Engineer: This antibody Fv covers a patch of helices, strands and loops on a bacterial GST N-terminal domain-containing protein, where hydrophobic and charged side chains mingle.

Target: MDLKLYYKETCPFCKKVLRFIEKKGIKDVELVDIKADEANEKYLIEKGGMDQVPCLFIDEKPMYESMDIIKFLDEKFQ

Starting design: VH: QVQLQESGPGLVKPSETLSLTCTVSGFPVSKANWHWVRQAPGKGLEWLGVIRPFLSPVYNTPFTSRLTISVDTSKNQFSLKLSSVTAADTAVYYCARAFDEAFGHWGQGTLVTVSS VL: EIVLTQSPDFQSVTPKEKVTITCRASQSVEVALHWYQQKPDQSPKLLIKHATELLSGIPSRFSGSGSGTDFTLTINSLEAEDAATYYCQQSDKRPLTFGQGTKLEIK

Structure prediction before any mutation:
Amino acid sequence: MDLKLYYKETCPFCKKVLRFIEKKGIKDVELVDIKADEANEKYLIEKGGMDQVPCLFIDEKPMYESMDIIKFLDEKFQ
Amino acid sequence: QVQLQESGPGLVKPSETLSLTCTVSGFPVSKANWHWVRQAPGKGLEWLGVIRPFLSPVYNTPFTSRLTISVDTSKNQFSLKLSSVTAADTAVYYCARAFDEAFGHWGQGTLVTVSS
Amino acid sequence: EIVLTQSPDFQSVTPKEKVTITCRASQSVEVALHWYQQKPDQSPKLLIKHATELLSGIPSRFSGSGSGTDFTLTINSLEAEDAATYYCQQSDKRPLTFGQGTKLEIK
């Protein structure tokens, strides 16, 4: 299972997800900063459909909204 | 420029099913989170539910037994069905798109009256 | 379920005055609090997202503040076109909920 979280540092809901990941000690999620490289934002728009963050790609399928992302990670990484 | 437009019957009889469609232009319906919100005349806003890609719809608690939200990707539409309606379901119904977990795009709204 | 309580329910205001509307959440929503303006017979219009972020195209006389449970929408120097009903809405937890609304009228 390939997990990539697309985020930006100025997004409050991204911070909510990142705090959750840190608190739970989750290490198997790749963190992808959309402001560090234009290719990251381009991929998010092309594959996810919009430049909204946070977006968790689960084997290249997008999941938006911090509430859904946190619930998925909590269930996956107990 | 995402645009949303509600359509459906303006009058529904009690105990029947209210059925509305939101037509989306300027964005693929398969790639965003789509909401229904309603507003009874002279009252506040009430969230009904959301449909998201690859996930089951989520409904507000009072509606879990009566509400169905669905997507038709071939027509770029999403829909609402609310069964067993009463006069309390009379409202303006809005479809909306969430972006950054806030509602930046709304349809014009359509009034549905539940009356004999 | 998170209850949002706005204050006041209604306010009659004079143009050019400063107007303050509050929204109080029954539990913390962090910054997941958004403000909408609704004029008669129109759909809501998003003014401010994430408590403080003014949307593009919204006049700078609008501002938002707060976090956690206490939030404020401020209109500096009210204009006649600002007569409307204002709603707060939280997106921290489902079900998504709205405040009951604050109606502003011009004296």

Analyst: Every structure and binding outcome here is a computed prediction, not a measurement. HC and LC mark the antibody's heavy- and light-chain residues, numbered sequentially along each chain; unprefixed residues are the target's.

Engineer: HC K31, in CDR-H1, hydrogen-bonds to the K47 backbone. With HC K31L as the only difference, would binding remain the same?

Analyst: No, it is predicted to increase, making this mutant the running best. Leucine lies against G48 and G49, and its backbone hydrogen-bonds to Y64. A nonpolar side chain probably suits that glycine surface.

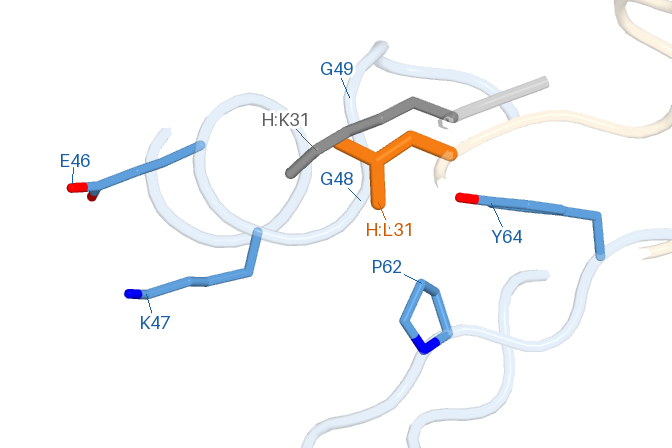
HC K31L near G48, G49 and Y64, with the old side chain gray, the new orange and target residues blue. Here and below, any dashes link polar atoms that lie close in one sampled model; the text follows the consensus of the predictions, so the two can differ.

Engineer: HC F27 rests on G49 and M50. HC E101, in CDR-H3, contacts F13 and E65 and hydrogen-bonds to S66's side chain and backbone. Good or bad for binding: HC F27T with HC E101D?

Analyst: Very bad, as modelled. Threonine only grazes G49, while aspartate loses the S66 bonds and sits near negatively charged E65. Both may be too short.

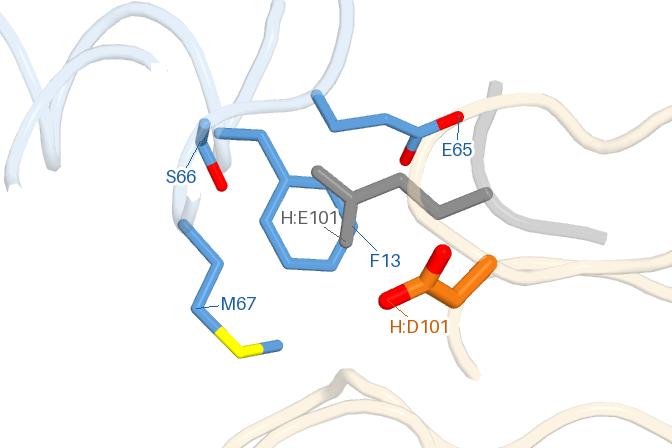
HC E101D beside F13, E65 and S66.

Engineer: HC A32 brushes M50 and Y64. Is HC A32D better, worse or the same as the running best?

Analyst: Far worse in prediction. Aspartate skims Q52 and Y64, and both neighbouring residues lose Y64 contacts. The charge probably lacks a partner.

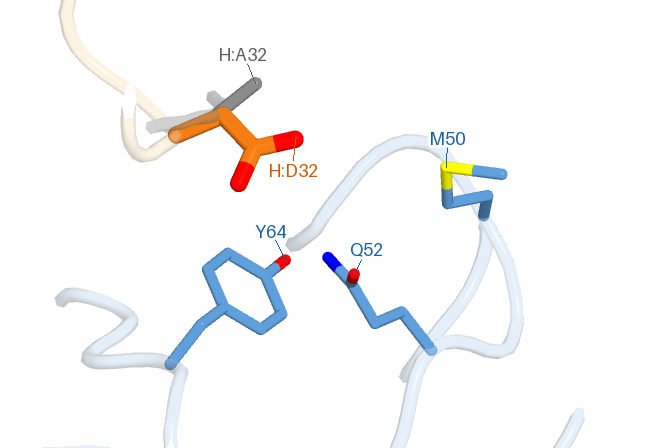
HC A32D beside M50, Q52 and Y64.

Engineer: Would binding remain the same with HC E101K, replacing the glutamate that holds S66?

Analyst: No, predicted binding falls sharply. No reliable bound arrangement emerges, though lysine cannot accept hydrogen bonds as glutamate does.

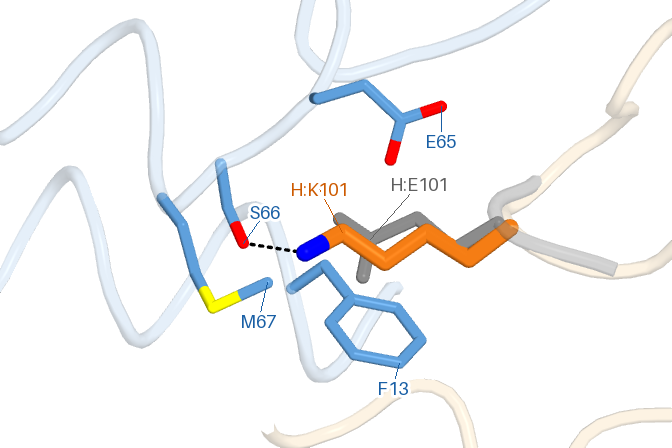
HC E101K beside F13, E65 and S66.

Engineer: HC F27 covers G49 and M50, and LC A32 meets F13. Good or bad: HC F27L with LC A32V?

Analyst: Very bad, by prediction. The antibody cannot be placed confidently, so contacts offer no explanation.

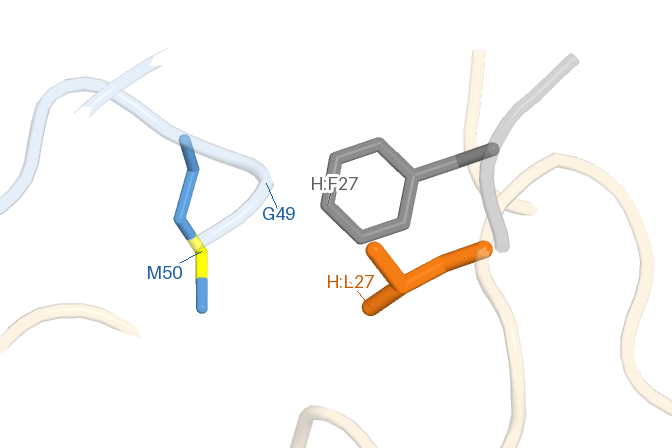
HC F27L beside G49 and M50.

Engineer: HC E101 also touches aromatic F13. Is HC E101F better, worse or the same?

Analyst: Computed binding is far worse, with no dependable structure. A ring presumably cannot replace the S66 hydrogen bonds.

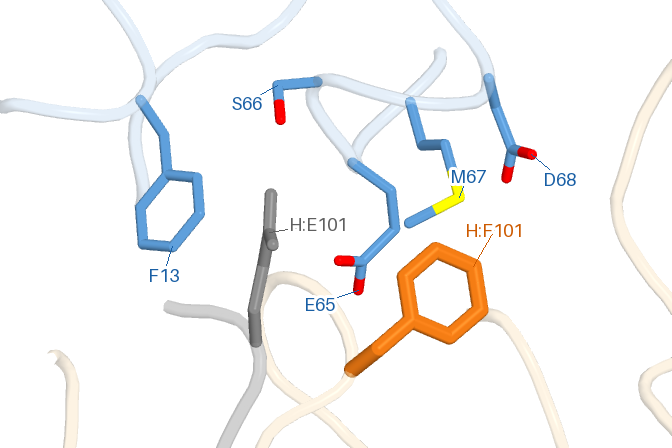
HC E101F beside F13, E65 and S66.

Engineer: HC F99 lies against M50 and Q52, HC F27 against G49 and M50, and HC E101 holds S66. Would binding stay level with HC F27L, HC F99I and HC E101G?

Analyst: No, a steep drop is predicted. Isoleucine keeps both contacts, but leucine loses M50 and glycine loses F13 and S66. Either loss could be responsible.

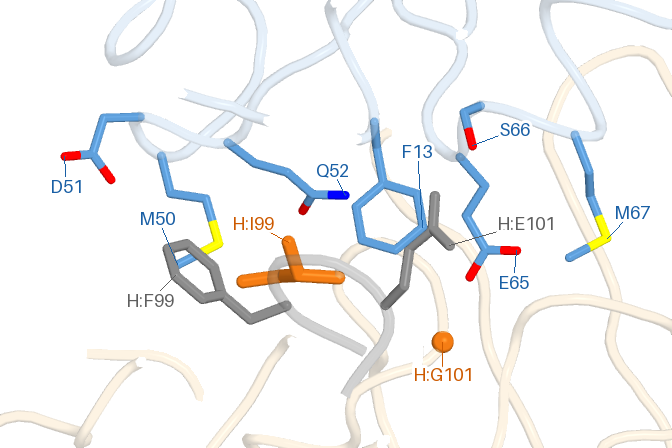
HC F99I and HC E101G beside F13, M50, Q52 and S66.

Engineer: HC L31 sits on G48 and G49. Good or bad: HC L31Q?

Analyst: Bad, the predictions say. Glutamine moves to P62, and HC F27 loses M50 as nearby contacts rearrange. Like lysine, it may be too polar here.

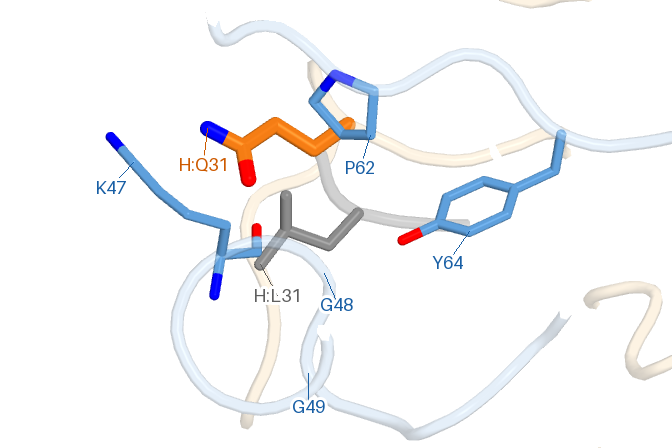
HC L31Q beside G48, G49 and P62.

Engineer: LC D92, in CDR-L3, forms a salt bridge with K16. Is LC D92F better, worse or the same?

Analyst: About the same in prediction, and it is not kept. Phenylalanine hardly reaches K16 or M67, suggesting the bridge contributes little.

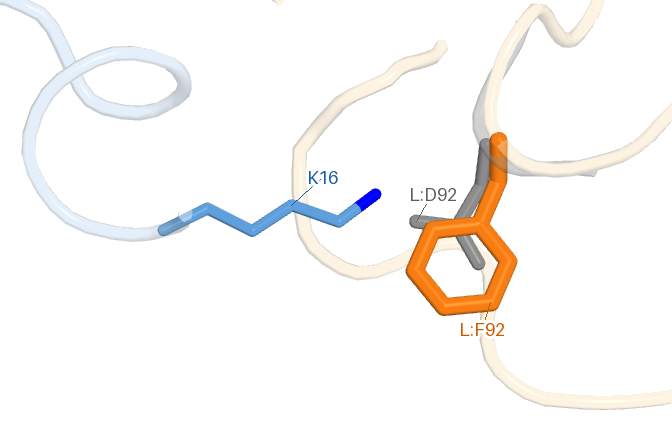
LC D92F beside K16.

Engineer: HC R97 contacts M50, while LC R94 touches M67 and forms salt bridges with E65 and D68. Would HC R97L with LC R94H leave binding unchanged?

Analyst: No, it is expected to decrease. Leucine makes no lasting contact, and histidine keeps only M67. New contacts elsewhere apparently fail to compensate.

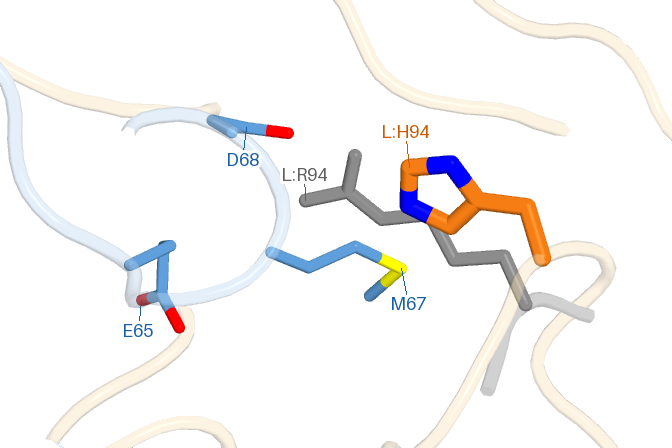
LC R94H beside E65, M67 and D68.

Engineer: Good or bad: HC E101V, at the position contacting F13, E65 and S66?

Analyst: Very bad, as computed. Valine still meets F13 and E65, but the S66 bonds vanish, as does HC D100's backbone bond to Q52. Packing alone seems insufficient.

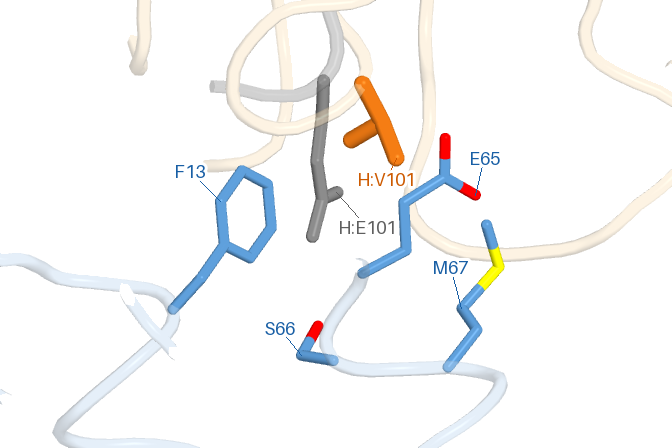
HC E101V beside F13, E65 and S66.

Engineer: HC F99 contacts M50 and Q52, LC V31 touches P12, and LC R94 pairs with E65 and D68. Is the mutant with HC F99H, LC V31I and LC R94Y better, worse or the same?

Analyst: Better in prediction, and all three join the running best. Histidine adds a hydrogen bond to Q52, isoleucine also reaches F13, and tyrosine lies on M67 and D68, hydrogen-bonding to the latter. Together these plausibly outweigh the lost salt bridges and Y64 contacts, though no mutation can be credited alone.

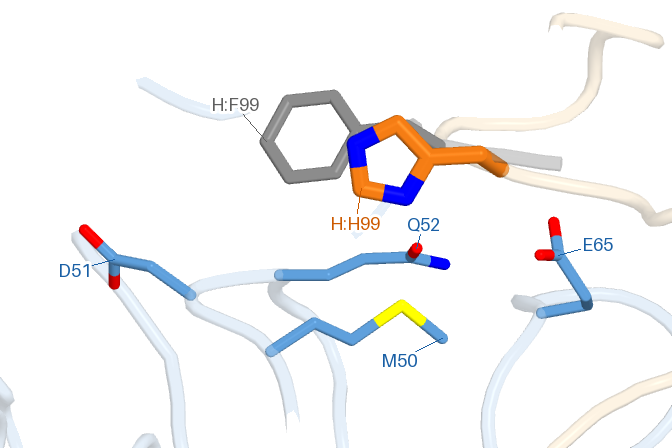
HC F99H beside M50, D51 and Q52.

Engineer: HC P53 grazes P62 and M63, and HC H99 now bonds to Q52. Would binding hold steady with HC P53T and HC H99Y?

Analyst: No, modelled binding decreases. Tyrosine bonds to the D51 backbone instead, threonine remains peripheral, and HC R52 loses its packing against D68. Losing the Q52 bond or proline's rigidity might explain it.

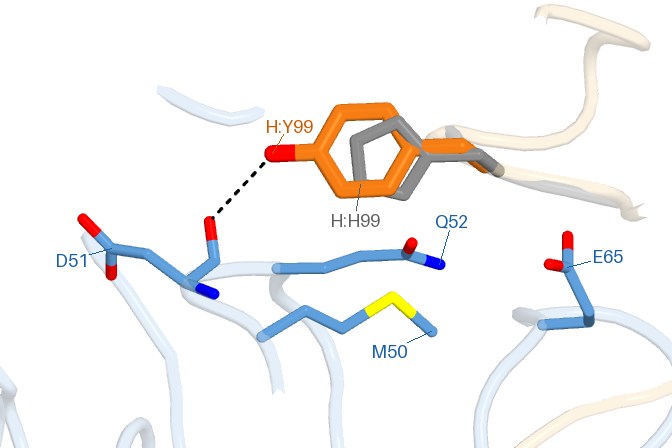
HC H99Y beside M50, D51 and Q52.

Engineer: HC E101 holds S66, while LC E30 brushes R19 and LC L96 brushes M67. Good or bad: HC E101K, LC E30Q and LC L96Y?

Analyst: Very bad in prediction, with no trustworthy placement. HC E101K does similar damage alone, so it may suffice here.

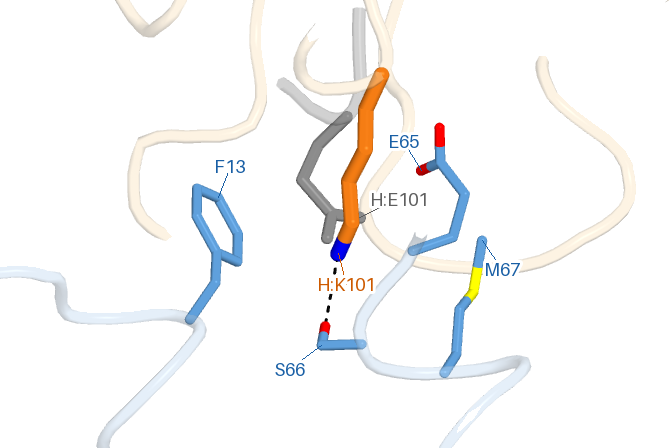
HC E101K beside F13, E65, S66 and M67.

Engineer: HC N33 touches E65 and hydrogen-bonds to D68. Is HC N33D better, worse or the same?

Analyst: Far worse, as modelled. The structure is uncertain, but repulsion from those two acids is a likely cause.

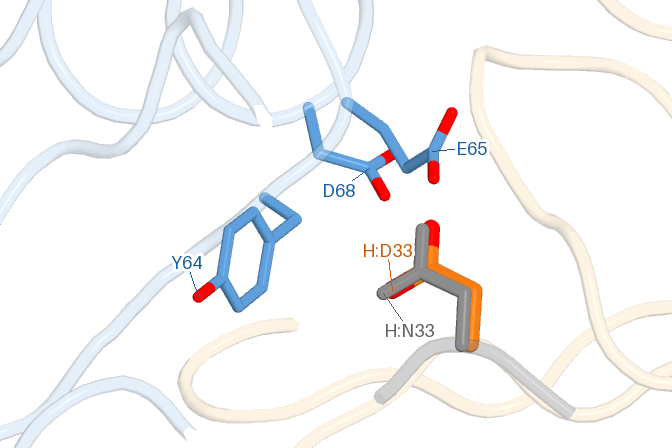
HC N33D beside Y64, E65 and D68.

Engineer: HC V58 has no stable target contact, and HC A98 just reaches E65. Would binding remain the same with HC V58L and HC A98L?

Analyst: No, it is predicted to increase, and both are kept. HC L98 settles against E65, HC D100 gains a backbone bond to E65, and LC L96 meets M67, although HC F27 leaves G49. HC L58 still lacks a steady contact. Fuller packing may help, but neither mutation is tested alone.

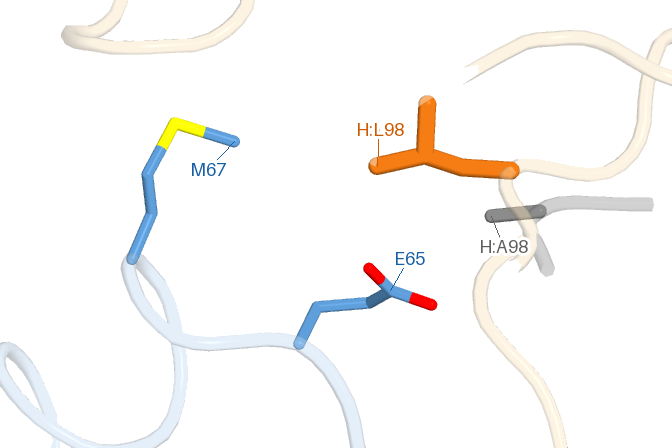
HC A98L beside E65 and M67.

Engineer: Which design is best overall?

Analyst: That mutant, predicted to bind far better than the start, with a confidently modelled interface. It carries HC K31L, HC V58L, HC A98L, HC F99H, LC V31I and LC R94Y.

Final design: VH: QVQLQESGPGLVKPSETLSLTCTVSGFPVSLANWHWVRQAPGKGLEWLGVIRPFLSPLYNTPFTSRLTISVDTSKNQFSLKLSSVTAADTAVYYCARLHDEAFGHWGQGTLVTVSS VL: EIVLTQSPDFQSVTPKEKVTITCRASQSVEIALHWYQQKPDQSPKLLIKHATELLSGIPSRFSGSGSGTDFTLTINSLEAEDAATYYCQQSDKYPLTFGQGTKLEIK

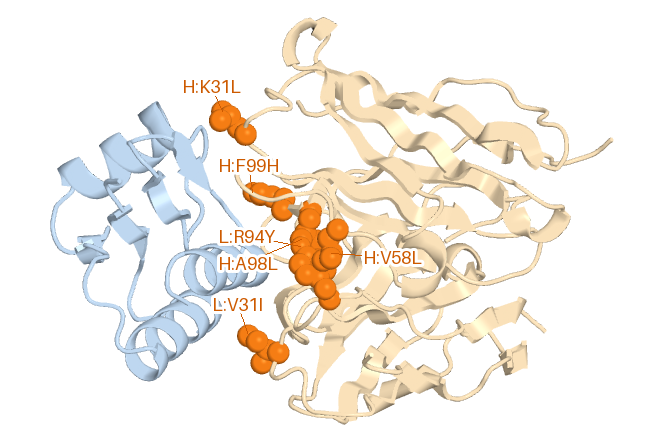
The final complex, with the target pale blue, the binder pale orange and mutated side chains as orange spheres.

Engineer: What does this target want from a binder?

Analyst: Above all, the predictions favor glutamate at HC 101, probably because it reaches S66 and accepts its hydrogen bonds. Every mutant replacing it fares far worse. They also favor neutral asparagine at HC 33 beside the target's acids, and leucine at HC 31, which ends up against P62.

Hydrophobic contacts surround these: HC F27 on M50, HC F54 and HC L55 around M63 and F72, and LC I31 on P12 and F13. That isoleucine, HC H99 bonding to Q52, LC Y94 bonding to D68 and HC L98 against E65 are supported only in combinations. The salt bridge to K16 appears dispensable.

The predictions discourage aspartate at HC 32 or HC 33 and, less certainly because it never changes alone, a smaller side chain at HC 27.